User: Which surface does this antibody Fv cover on its target, a PRC-barrel domain-containing protein from unclassified Theionarchaea?

Target: MKAKELMGRKVYDKDAIEIGKVSDLEIDVSSFTIQKIYIKSGMMSGHHVTPQDVDRIGDSLILKIAKGELKT

Starting Fv: VH: EVQLVESGGGLIQPGGSLRLSCAASGLTLSDYAISWVRQAPGKGLEWVSVLTNLGSAHYAGSVKGRFTISRDNSKNTLYLQMNSLRAEDTAVYYCARISLGYAMDVWGQGTTVTVSS VL: DIQMTQSPSSLSASVGDRVTITCRASQSISKKLNWYQQKPGKAPKLLIYAASSLQSGVPSRFSGSGSGTDFTLTISSLQPEDFATYYCQQDYGFPRITFGPGTKVDIK

Folding the sequences together gives this model.
Amino acid sequence: MKAKELMGRKVYDKDAIEIGKVSDLEIDVSSFTIQKIYIKSGMMSGHHVTPQDVDRIGDSLILKIAKGELKT
Amino acid sequence: EVQLVESGGGLIQPGGSLRLSCAASGLTLSDYAISWVRQAPGKGLEWVSVLTNLGSAHYAGSVKGRFTISRDNSKNTLYLQMNSLRAEDTAVYYCARISLGYAMDVWGQGTTVTVSS
Amino acid sequence: DIQMTQSPSSLSASVGDRVTITCRASQSISKKLNWYQQKPGKAPKLLIYAASSLQSGVPSRFSGSGSGTDFTLTISSLQPEDFATYYCQQDYGFPRITFGPGTKVDIK
């Protein structure tokens, strides 16, 4: 999957609560690994998760964690 | 007590329109994904549509373009607008909350739609 | 769409019997499978979510197992109130979810 294809995908928590959309990726350039996945919801952005928090990726990004566990 | 109560079913001719309602009590509909599921007489369960907490709508292929799911948050009520009805749309229509690991953990009693000449 | 099948389509059993119902998915769905009970004229009731987690208020004689494509619902000792139709349902493909065709459990 190309990184651009992940942008704008809807994000759901572990219980089908829609959180927002993938807005950006933070990459560690020394290791070429994804460190953070940023999520935007309307005009208020600032949530992120790590790859470890992701349950599955299909048409949407589905998390292992609840909306209340997201980091700002 | 959490409750979902469907209404608006009835007898309608093919090509007609009908709007179903799902009124919620003990829960705020805009906090959850809510689904419509139907069951034709003597048949199994068929997913119809879902509306997410943020208002994203999704439809089964058999109803896409004819049915519209929506919500009025001030009335805590979900709607299913059904247009261009066909005989195969005859069913009991349930609304159900999706939670608890994506399962449908709360169901209404259903409302019956009969499409017949 | 992910197709779901159930076996058997119906069965007859006596009170006290151990009953096993199977559900198969057309592709791996991990543990993203739920089981519902439906009695005539009533709405479905959630029994099992995430393949094996028992819903609150459901008797412990109900259990679920499986992962991938093959899943089972087991009733360890059938009771009179368990005569119903049982549906499996996958949520792996959310928002596009599908139900199995159902398994009717009748009194022998």

Advisor: It covers two stretches of strand and loop, roughly target K10 to G20 and D55 to I62, where charged side chains mix with Y12, A16, I17 and I62. Numbering runs sequentially along each chain, and binder residues are labelled heavy or light. All structures and changes in binding here are computed predictions, not laboratory measurements.

User: What does heavy Y102W do?

Advisor: Heavy Y102, in CDR-H3, hydrogen bonds to the backbone of target D13 and lies against K14, D15, A16 and I62. Predicted affinity falls sharply against the reference, meaning the best design so far. Tryptophan keeps those neighbours and adds target Y12, but bonds to the backbone of K14 instead. The larger ring probably cannot reproduce tyrosine's fit.

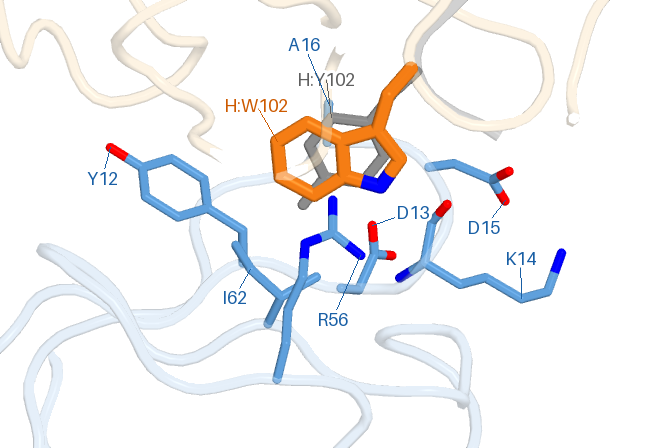
Heavy Y102W, old side chain gray and new orange, with target Y12 to A16, R56 and I62 in blue. Here and below, any dashes link polar atoms that lie close in one sampled model; the discussion ignores those that don't recur across predictions.

User: And heavy S99G?

Advisor: This CDR-H3 serine only grazes target D15. The mutant ranks higher and becomes the reference. Glycine makes no more contact than serine, so the interface offers no explanation, though the loop may settle more easily without a side chain here.

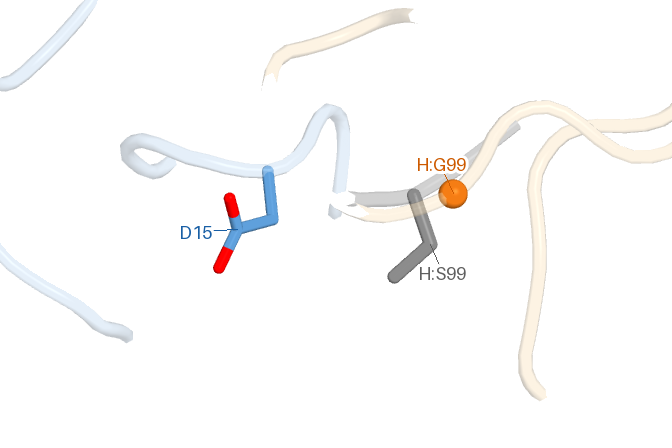
Heavy S99G beside target D15.

User: How about heavy N53G+L54Y+S56R+Y102I?

Advisor: In CDR-H2, heavy N53 touches target I17 and bonds to the E18 backbone, heavy L54 rests on target E18 and I19, and heavy S56 bonds to target K10 and E18. Heavy Y102 holds the target's D13 loop. Predicted affinity decreases greatly, and no reliable binding arrangement emerges. Several hydrogen-bonding groups change together, so no single mutation can be blamed.

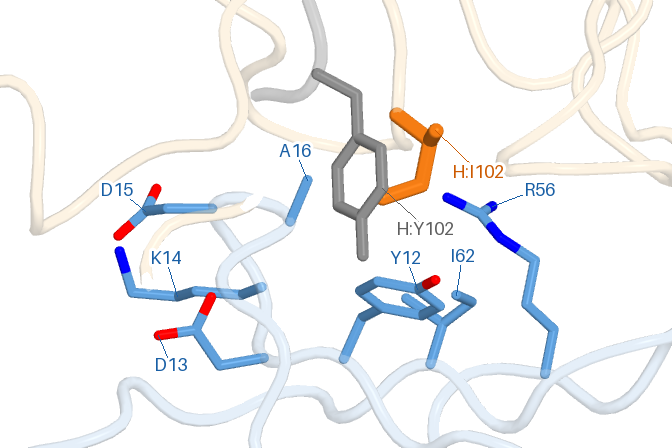
Heavy Y102I with target Y12 to A16, R56 and I62.

User: What happens with light D91S?

Advisor: Light D91, in CDR-L3, holds target R56 through a salt bridge and a backbone hydrogen bond. This mutant ranks lower. Serine has no lasting target contact, and light K32 stops resting on R56 too. Serine is probably too short to hold the arginine in place.

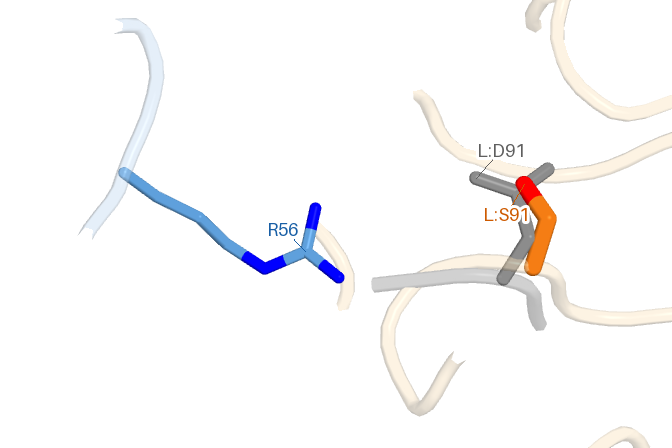
Light D91S beside target R56.

User: What about heavy Y102W now that heavy G99 is present?

Advisor: The tyrosine still bonds to the target's D13 backbone and sits against the adjoining loop. The mutant ranks far worse, this time without a dependable model of the complex. Any freedom glycine gives CDR-H3 apparently fails to accommodate tryptophan.

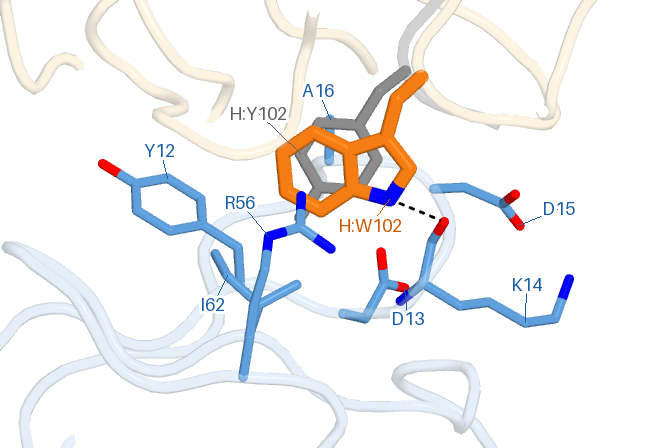
Heavy Y102W among target Y12 to A16, R56 and I62.

User: And heavy L54A+S56I+I98L with light R96K?

Advisor: Heavy L54 contacts target E18 and I19, heavy S56 bonds to target K10 and E18, heavy I98 brushes target A16, and light R96 forms a salt bridge with target D59. Predicted affinity falls steeply, and the Fv's placement becomes uncertain. Disturbing polar contacts on both chains may be responsible, but the effects cannot be separated.

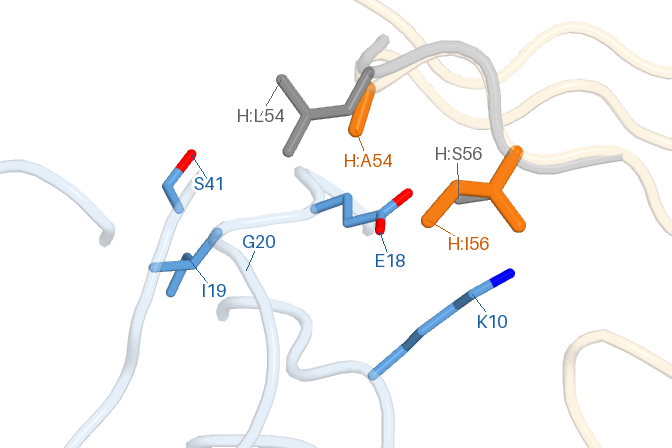
Heavy L54A+S56I, laid onto the reference pose, with target K10, E18, I19, G20 and S41.

User: What does heavy G99Q give?

Advisor: The glycine has only glancing contact with target D15. Predicted affinity decreases, so glycine stays. Glutamine's contact is just as faint. Since glycine outranks both serine and glutamine, the preference may come from loop shape.

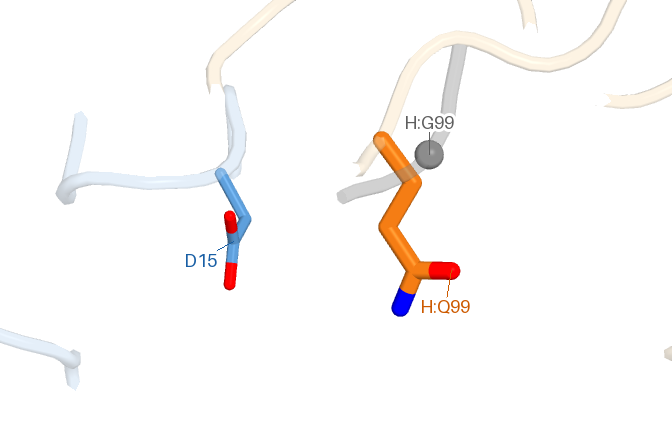
Heavy G99Q near target D15.

User: How does heavy Y102T fare?

Advisor: The tyrosine spans target D13 to A16 and reaches I62. With threonine, the design ranks far lower. Only target D15 and A16 remain in contact, and light D91 loses its salt bridge to target R56. Taken with tryptophan, this suggests the site needs tyrosine's particular reach and hydroxyl placement.

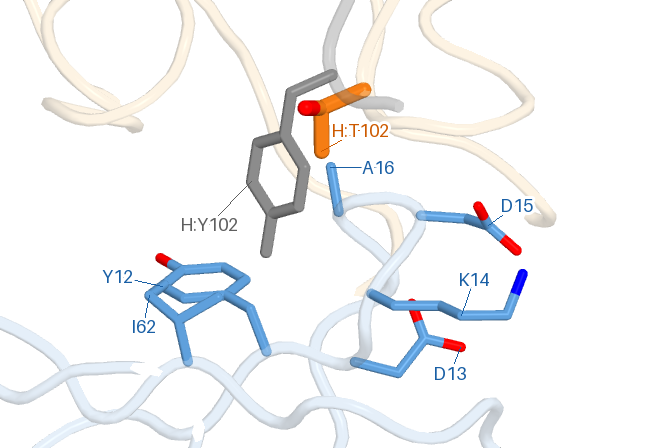
Heavy Y102T with target Y12 to A16 and I62.

User: And light D91Q?

Advisor: The aspartate pairs with the charge of target R56. Predicted affinity is essentially unchanged, and the reference keeps aspartate. Glutamine retains the backbone bond and replaces the salt bridge with a hydrogen bond, while light F94 leaves target A16. Given the serine result, reaching R56 with a polar group seems more important than carrying a charge.

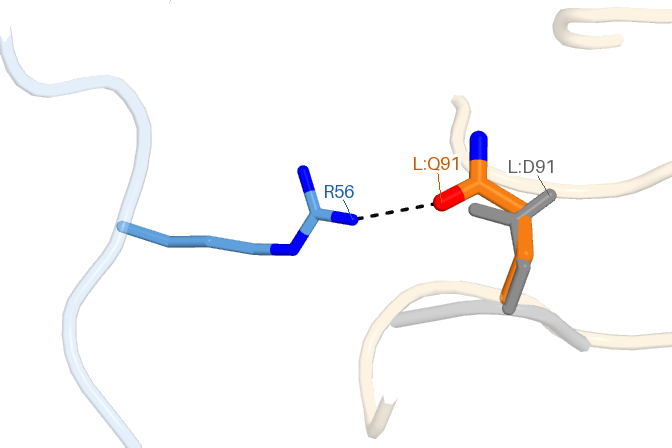
Light D91Q next to target R56.

User: What about heavy T52S+I98Y+G101E with light K32Y?

Advisor: Heavy T52 touches target Y12 and bonds to E18, heavy I98 skims target A16, and the heavy G101 backbone bonds to target D15. Light K32 forms a salt bridge with target D55 but sits near the similarly charged R56. Predicted affinity rises, and all four mutations enter the reference.

Heavy S52 and E101 preserve the earlier contacts, heavy Y98 settles against target A16, and light Y32 bonds to target D55 while lying against D55 and R56. Packing is lost between heavy S56 and target K10, and between light F94 and target A16. Relieved repulsion and added aromatic packing are plausible reasons, though no mutation is tested alone.

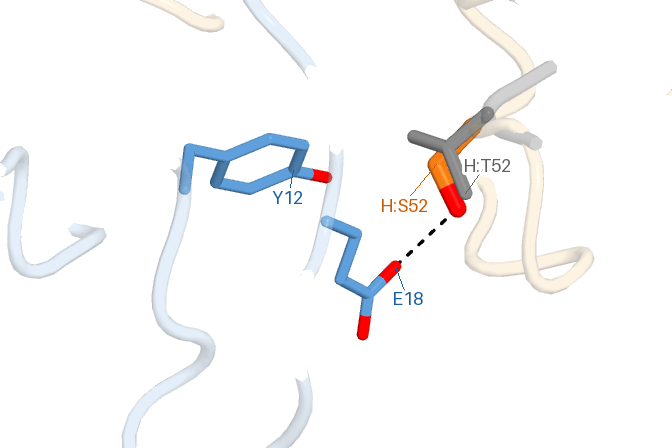
Heavy T52S with target Y12 and E18.

User: What comes of heavy D31K?

Advisor: This CDR-H1 aspartate scarcely reaches target I17. The mutant ranks about level and is not kept. Lysine is equally peripheral, which probably explains why reversing the charge matters so little.

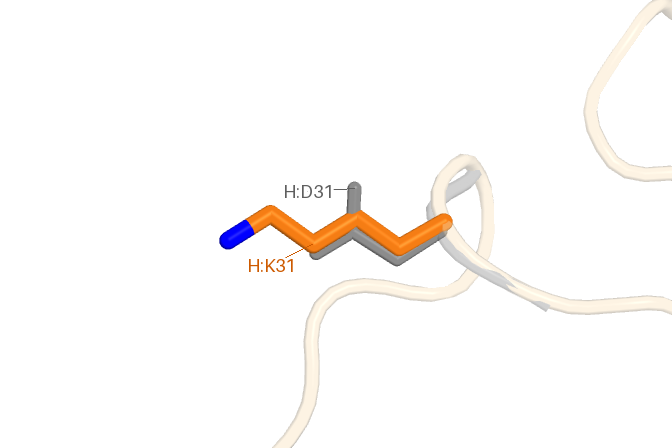
Heavy D31K, with no target residue close enough to draw.

User: And heavy L29I?

Advisor: Heavy L29, also in CDR-H1, has no persistent contact with the target. Predicted affinity holds steady, leaving the reference as it is. Isoleucine makes none either, and presumably fills a similar role within the antibody.

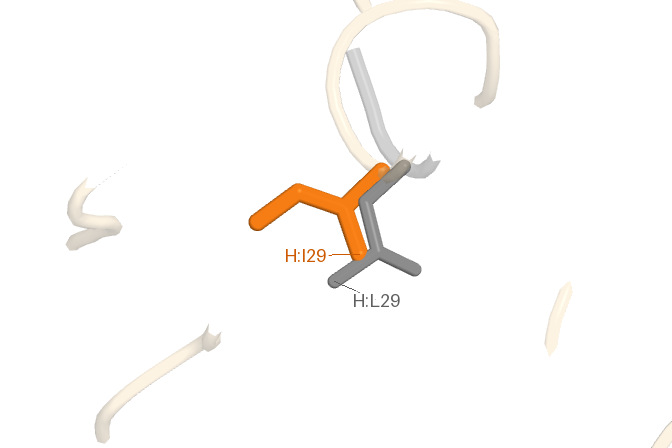
Heavy L29I, with no target residue in range.

User: How about heavy S56K+G99K+L100S with light P95N?

Advisor: Heavy S56 bonds to target K10 and E18. Heavy G99 and L100 graze target D15, as light P95 does target D59 and S60. The combination ranks much worse and yields no trustworthy complex. A lysine near target K10 could be repelled, and replacing glycine and proline could reshape the loops, but the cause is unresolved.

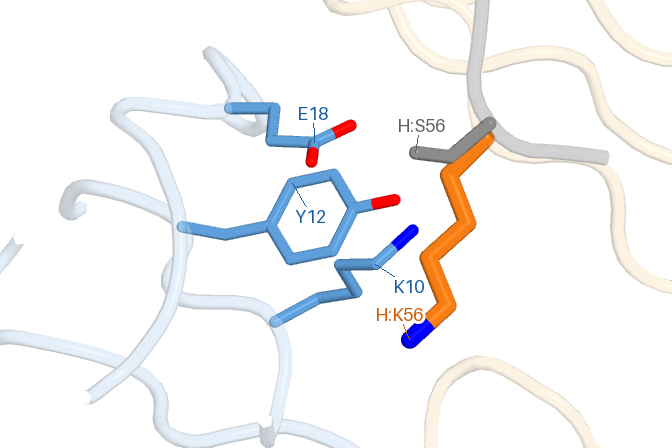
Heavy S56K, overlaid on the reference pose, with target K10, Y12 and E18.

User: What does heavy H58D do?

Advisor: The CDR-H2 histidine hydrogen bonds to target Y12. Predicted affinity increases, making this the reference. Aspartate forms a salt bridge with target K10, the heavy A57 backbone gains a bond to that lysine, and heavy S56 now packs against it instead of bonding. A complementary charge likely helps anchor K10 along the loop.

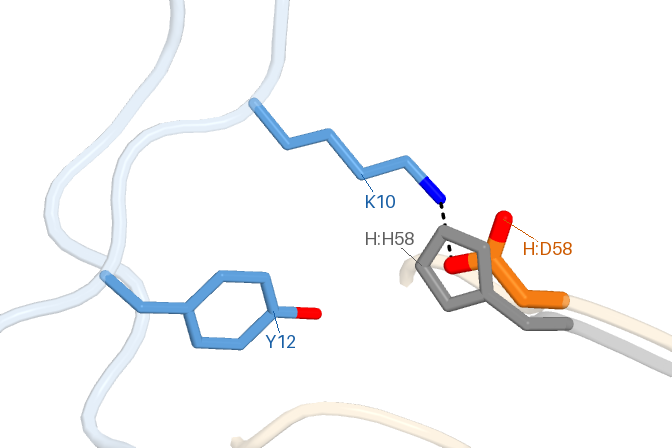
Heavy H58D with target K10 and Y12.

User: And light F94E?

Advisor: This CDR-L3 phenylalanine leans on target Y12. There is a large fall in predicted affinity. Glutamate touches target I62 instead, and other contacts go: heavy S56 with target E18, light Y32's packing on target D55, and light D91's salt bridge to target R56. Heavy S56 regains its bond to target K10. Replacing a ring with a charge at this nonpolar patch seems to unsettle the wider interface.

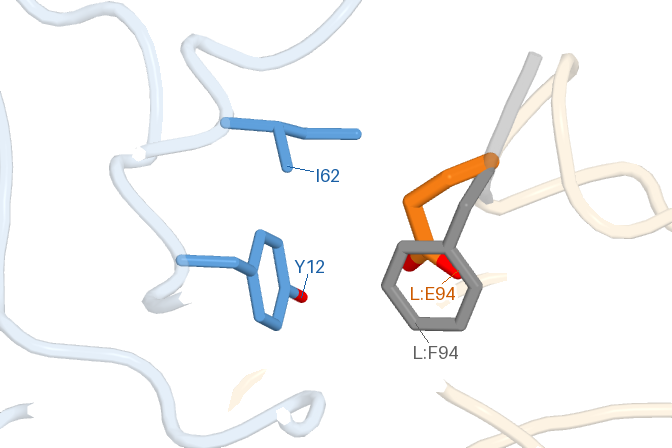
Light F94E with target Y12 and I62.

User: What about light F94I?

Advisor: The starting point is again the ring against target Y12. The mutant ranks worse. Isoleucine touches both target Y12 and I62, and heavy S56 bonds to target K10, but the light D91 salt bridge disappears. Nonpolar character apparently substitutes only partly for a flat aromatic ring.

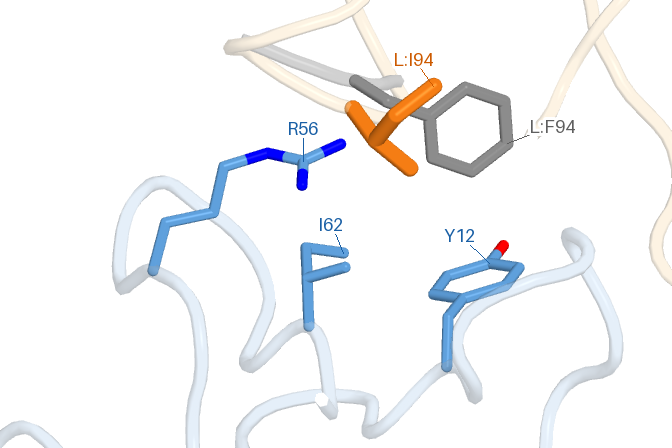
Light F94I with target Y12, R56 and I62.

User: How does heavy S56A fare?

Advisor: The serine lies against target K10 and hydrogen bonds to E18. Predicted affinity falls. Alanine keeps the K10 contact but cannot bond to E18, which points to the hydroxyl as the useful feature.

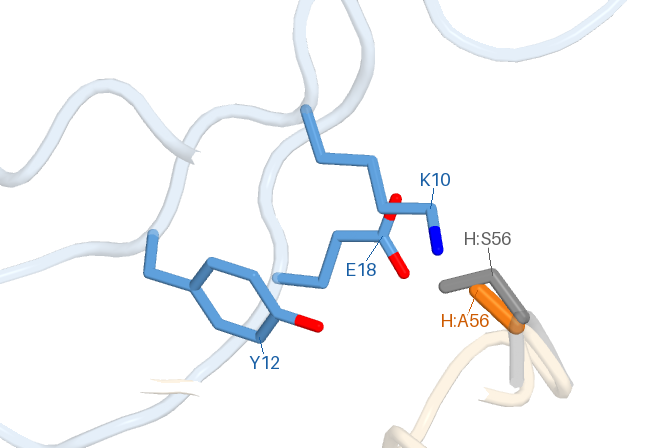
Heavy S56A with target K10, Y12 and E18.

User: Which design ranks highest overall?

Advisor: The one carrying heavy T52S+H58D+I98Y+S99G+G101E and light K32Y. It ranks far above the start, and its interface is predicted with confidence.

Its sequence: VH: EVQLVESGGGLIQPGGSLRLSCAASGLTLSDYAISWVRQAPGKGLEWVSVLSNLGSADYAGSVKGRFTISRDNSKNTLYLQMNSLRAEDTAVYYCARYGLEYAMDVWGQGTTVTVSS VL: DIQMTQSPSSLSASVGDRVTITCRASQSISKYLNWYQQKPGKAPKLLIYAASSLQSGVPSRFSGSGSGTDFTLTISSLQPEDFATYYCQQDYGFPRITFGPGTKVDIK

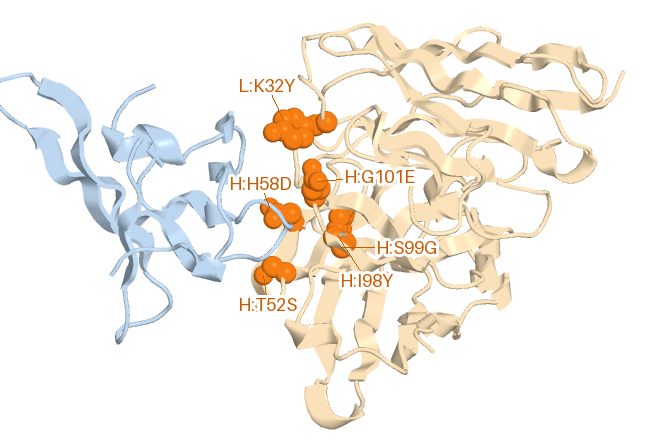
The final complex, target pale blue and binder pale orange, with side chains that differ from the start as orange spheres.

User: What does this target want from a binder?

Advisor: The predictions favor tyrosine at heavy 102, bonding to the target's D13 backbone, and phenylalanine at light 94 against target Y12. Around target K10 and E18, they favor aspartate at heavy 58 and a small hydroxyl side chain at heavy 56, supported by heavy S52 and N53. Target R56 suits aspartate or glutamine at light 91, while target D59 pairs with light R96. Glycine is preferred at heavy 99. Tyrosines at heavy 98 and light 32 fit well, though their support comes only from a combined mutant.

The predictions argue against enlarging or shrinking heavy 102, removing the ring at light 94, shortening light 91 to serine, or dropping the hydroxyl at heavy 56. The mutations at heavy 29 and 31, which have little or no target contact, offer no predicted gain.